Scientist: This site on a Pseudomonadota protein-tyrosine-phosphatase mixes nonpolar side chains, exposed backbone and charges of both signs. How can a small helical binder cover the greasy parts while satisfying the polar ones?

The target is: MTNHTINAHPHDFLPLNSQGAGLILTPCPGSKGVEPGTALVQLKAAGADAVITLMPDAEMASNAVSNLADLCSRIGLQWFHLPIEDEHAPEEEFAVAWSALRPAVHQLLDTDKRVVIHCKGGSGRTGLMAAQILVERGWSVDEATAVVKGMRPNALSLGVHQDYLARLPACLPGDSDAV

The starting binder is: GRLERGIADLRYAIRRLAEYRVNNEAAARYALRIFEAAMKDEGIKASPEFRELYREFKRRYKKFRKKYKKAKKQ

Modelled complex:
């Protein structure tokens, strides 16, 4: 743990094009020794335009980050709440939220913006969400998995996450119906 | 703007590549593809700073690749 820069919130950047678009994969702001607001400022300085929080409300409360929406607003980061229970596949609450928010997230990426994705540890649910976004953007499940695991080696280790991703190509999210 | 962001991203990629190990190979290979594509943009390609950083990234990637291949033989 001592090889990270002191006072820097760790993150990994996955570029999606040569124009600046990308995903930033990171643990929960506040969880690595940098105060949550400071961690978000650092992520914005790394080019973030938006934040996806994958922790359900109770988990956010347990980790003292129930104020993430307010912090993001004050810093000028758009905030998306897409709860996934730890060690579960995405369920109904996620499906409802993603159905509503998916067009906005992909539009950010289409306009060369950067989207932070975090859960508590920044690997499991974070890697799953990153892989889902990649698959929705035309990547094969195999390539999305390989690249996400190459960034976060512990990502996509759960069978329920792998099974969920495998189902995505058979059931496209409804973006084609949004026209 | 775009060139300045590309330079910063490439500096980041060079720093991360120095920390990568065998289990990061797919991320490293993908990063090379992204910056190789960036070099096809005439505005980015015209930048001496971007070109020098890209050559440095490729040099480091080749070294990483040799370590990866050696480790994979096990």

Colleague: Everything said here about structures and binding comes from computation, not measurement. The binder's first helix lies against target F13 and R114, and its second against target P15, W139 and V147. Each mutant is compared with the baseline, the best design so far.

Scientist: What does N23→F + Y30→E + I34→M do to the binder?

Colleague: Predicted binding is far weaker, with no reliable placement. Y30 had covered target L14, W139 and V147, where a carboxylate is probably unwelcome, though any of the three mutations could contribute.

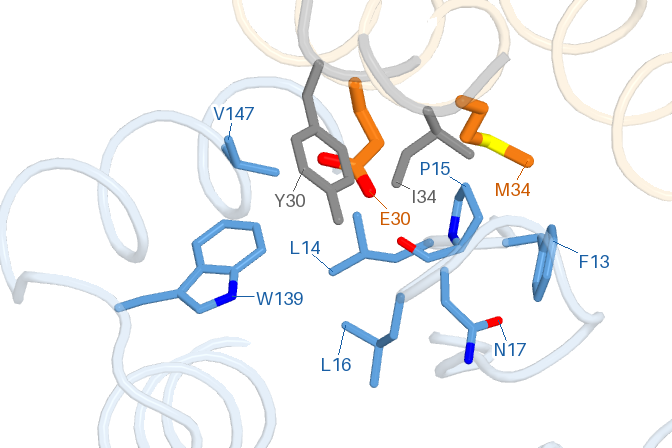
Y30→E + I34→M overlaid on the earlier pose, with old side chains gray, new ones orange, and target residues including P15 and W139 blue. In every panel, a dashed line is a polar contact in that particular model; the text counts only contacts that most of the models share.

Scientist: And R5→N + N23→G + Y30→F + R33→K?

Colleague: The modelled interaction gets much weaker, and the pose is uncertain. Phenylalanine cannot make Y30's hydrogen bond to the target's P15 backbone, and lysine may not preserve R33's salt bridge with target E143.

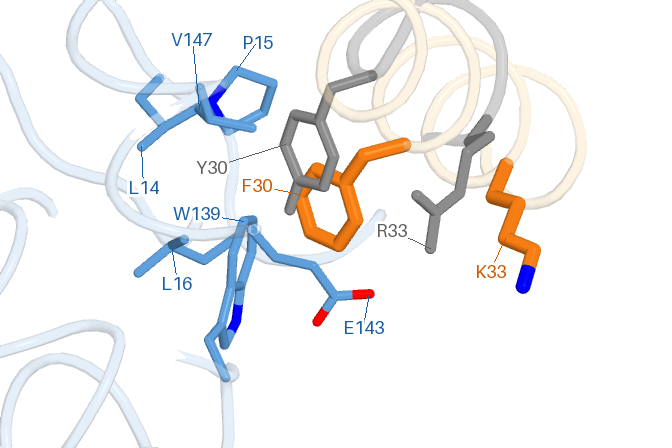
Y30→F + R33→K beside target P15, W139 and E143.

Scientist: What about A26→I + Y30→D + I34→V?

Colleague: It is a far poorer predicted binder. The pose changes, and these positions, formerly against target A146, W139 and P15, lose all steady contact. Aspartate plausibly suits that nonpolar surface badly.

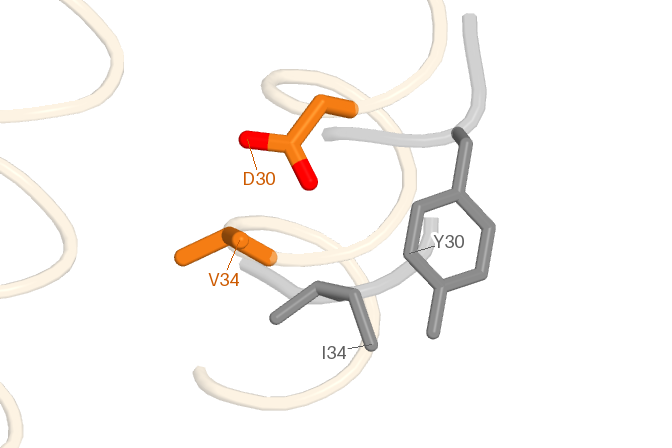
Y30→D + I34→V, with the old binder overlaid on the new pose and no target residue near enough to draw.

Scientist: D9→N alone?

Colleague: Predicted affinity decreases sharply, leaving no dependable pose. D9 lay against target F13 and paired with target R114. Asparagine is similar in size but neutral, so the charge seems to matter.

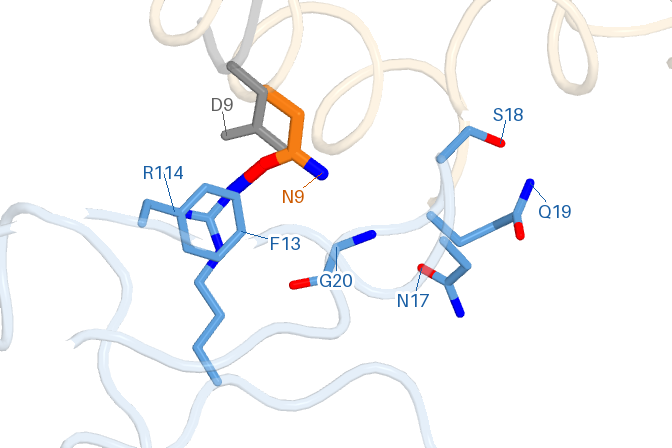
D9→N near target F13 and R114.

Scientist: How does I34→L fare?

Colleague: Predicted binding is stronger, making this the baseline. Leucine keeps the contacts with target P15 and N17 and adds L16, perhaps because it branches farther from the backbone. Binder R5 stops packing against target R114.

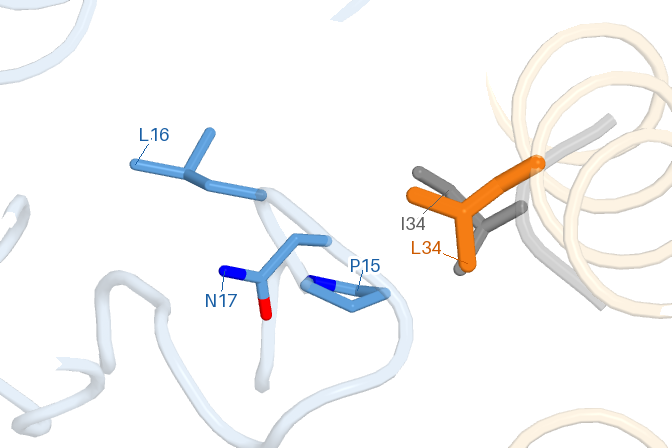
I34→L beside target P15, L16 and N17.

Scientist: And Y30→H?

Colleague: It is predicted to be very harmful. Histidine keeps the hydrogen bond to target P15 and the contact with W139, but loses L14 and V147. Binder N23 also leaves target P153. Reduced packing may explain the cost.

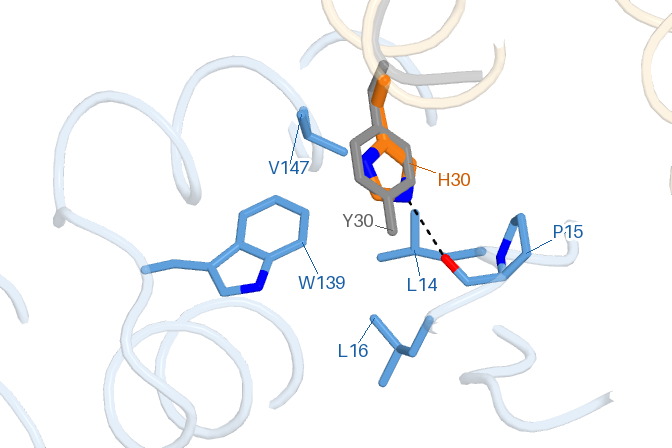
Y30→H among target L14, P15, W139 and V147.

Scientist: What of N23→Y + A27→L + Y30→H?

Colleague: Predicted binding is much weaker. H30 again covers less than tyrosine, Y23 loses target P153, and position 27 moves from target G150 to V147. Binder N24 switches its hydrogen bond from the backbone of target G150 to that of A146, suggesting a displaced loop.

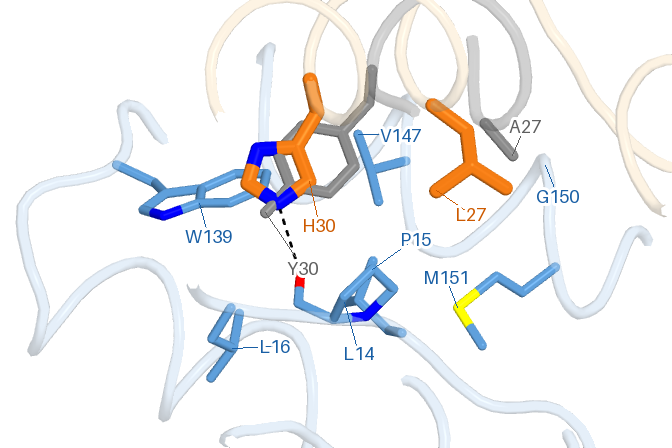
A27→L + Y30→H near target W139, V147 and G150.

Scientist: R5→W + N23→V + L34→V?

Colleague: This mutant is a far poorer predicted binder, with no trustworthy pose. R5 had hydrogen-bonded to the target backbone at Q19 and D112, which tryptophan is unlikely to reproduce, and valine has less reach than L34.

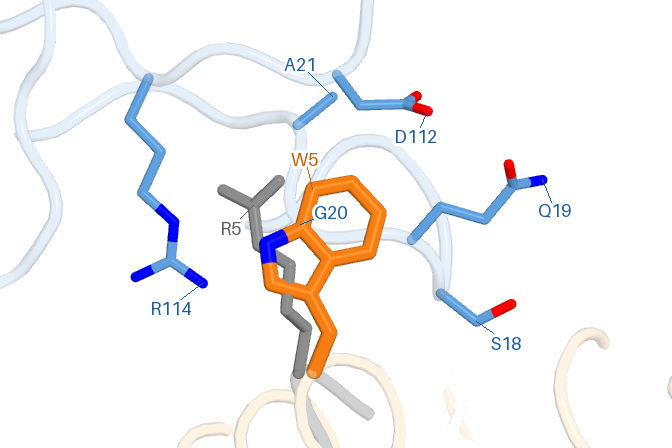
R5→W overlaid on the earlier pose, near target Q19, D112 and R114.

Scientist: How about R5→Q + N24→Q + A26→L + A38→M?

Colleague: Predicted affinity decreases greatly, and the placement is unclear. R5's hydrogen bonds and N24's bond to target G150 may suffer, or leucine may crowd target A146, where A26 fitted. These effects cannot be separated.

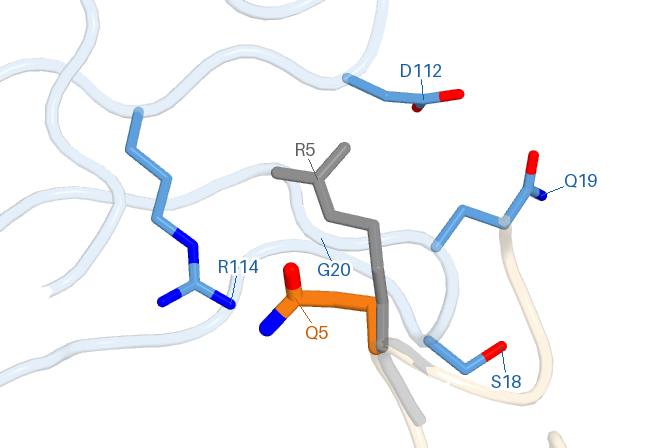
R5→Q overlaid on the earlier pose, beside target Q19, G20 and D112.

Scientist: And R16→K + R21→E + A27→L + Y30→H?

Colleague: The modelled interaction gets stronger, and all four mutations enter the baseline. K16 retains the salt bridge to target D12, while position 21 still makes no steady contact. Position 27 trades target G150 for M151. Binder A26 gains target V147 and binder L34 gains target S18, although N23 loosens from target P153.

Scientist: Even with Y30→H?

Colleague: Yes, and H30 makes the same contacts as in the earlier mutants. The neighbouring packing may compensate for its smaller ring, but no single mutation can take the credit.

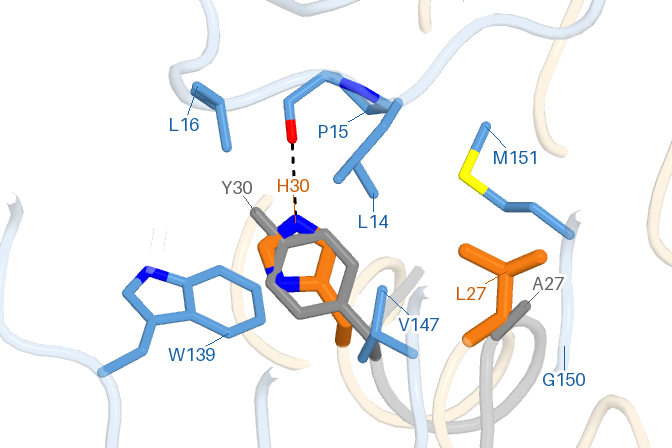
A27→L + Y30→H near target P15, W139 and M151.

Scientist: What does V22→I + N23→Y + E42→P do?

Colleague: Predicted binding is far weaker. N23 only grazed target G150 and P153, I22 and Y23 just brush G150, and position 42 stays off the interface. The contacts don't explain so large a loss.

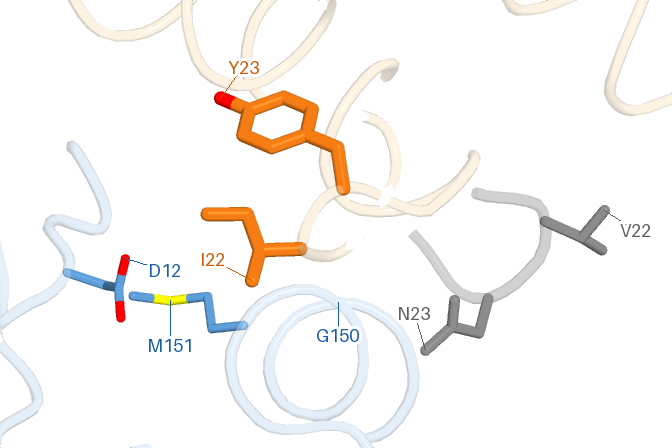
V22→I + N23→Y near target D12, G150 and M151, with the old binder overlaid on the new pose.

Scientist: L34→I + F35→Y + E56→Q?

Colleague: Predicted affinity increases, so this becomes the baseline. I34 gives up target P15 but keeps L16, N17 and S18. Y35 rests against target S18, where F35 had no steady contact, and position 56 remains uninvolved. Binder R2 and R5 gain salt bridges with target D112 and D49 respectively, and R5 also bonds to the target's G47 backbone. The first helix may therefore be better seated.

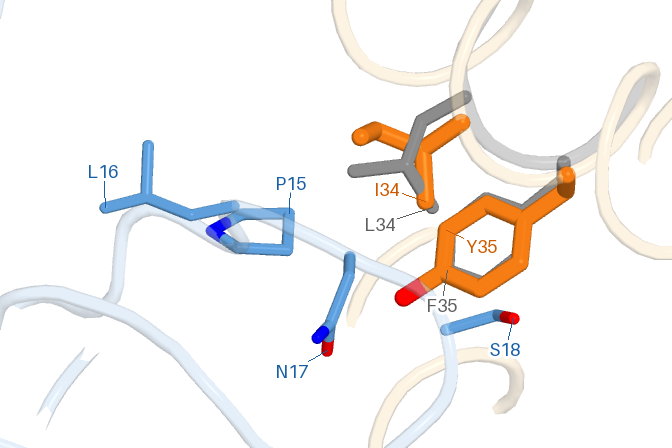
L34→I + F35→Y beside target P15, L16, N17 and S18.

Scientist: What about R2→A + K16→E + A26→V + R29→F?

Colleague: The combination is predicted to be very harmful, and no convincing pose emerges. It removes the positive partners of target D112, D12 and E143, and E16 probably repels D12.

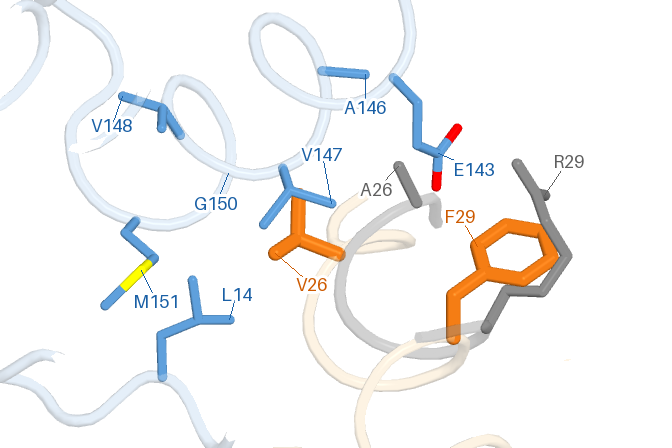
A26→V + R29→F overlaid on the earlier pose, near target E143, A146 and V147.

Scientist: And G6→A + K16→R + H30→F?

Colleague: It is a poorer predicted binder. F30 touches target L14, L16 and W139 but cannot hydrogen-bond to P15. Positions 6 and 16 keep their contacts. Binder R33 gains a salt bridge with target E143, while R2 and R5 lose theirs. The lost polar bonds seem to outweigh the gains.

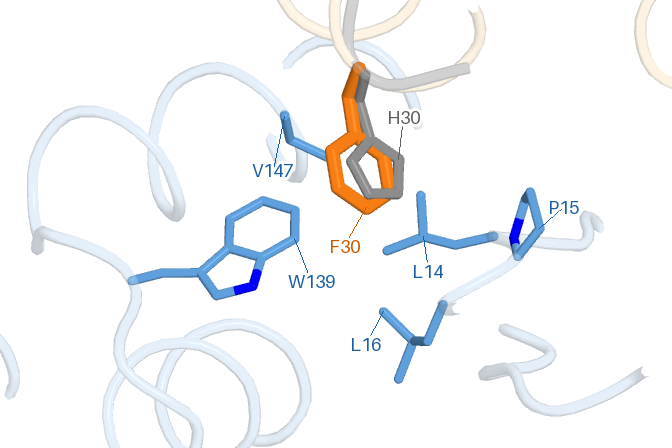
H30→F among target L14, P15, L16 and W139.

Scientist: How does R2→K + L27→D + H30→W fare?

Colleague: The modelled interaction gets much weaker, without a reliable pose. Aspartate puts charge where L27 covered target G150 and M151, and tryptophan may be too bulky to keep H30's hydrogen bond.

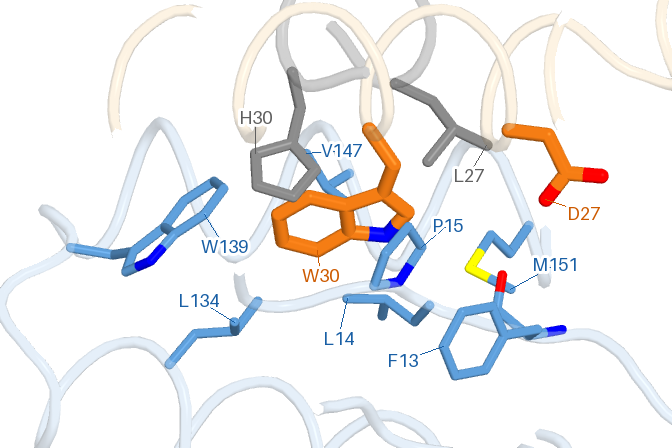
L27→D + H30→W overlaid on the earlier pose, near target P15, W139 and M151.

Scientist: Which design comes out best?

Colleague: The one carrying R16→K + R21→E + A27→L + Y30→H + F35→Y + E56→Q, with isoleucine restored at position 34. It is a far better predicted binder than the start, with a confidently modelled interface.

Its sequence is: GRLERGIADLRYAIRKLAEYEVNNEALARHALRIYEAAMKDEGIKASPEFRELYRQFKRRYKKFRKKYKKAKKQ

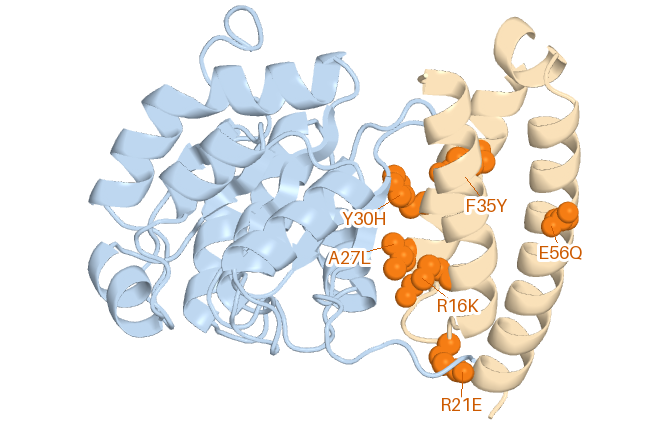
The final complex, with the target pale blue, the binder pale orange, and side chains that differ from the start as orange spheres.

Scientist: So what does this target want?

Colleague: The predictions favor complementary charges: binder R2, R5, K16 and R29 against target D112, D49, D12 and E143, and binder D9 against target R114. They also favor hydrogen bonds from binder Y12, N24 and H30 to the target backbone at F13, G150 and P15.

For packing, they favor a small residue at binder position 26, nonpolar ones at 27 and 34, and tyrosine at 35, though most of these were never varied alone. Position 30 suits a ring that donates a hydrogen bond while touching target W139, with histidine succeeding only alongside other mutations. The predictions argue against neutralizing D9 and, less directly, against acids at 27 or 30, aromatics at 23, and stripping the binder's positive charges from the interface.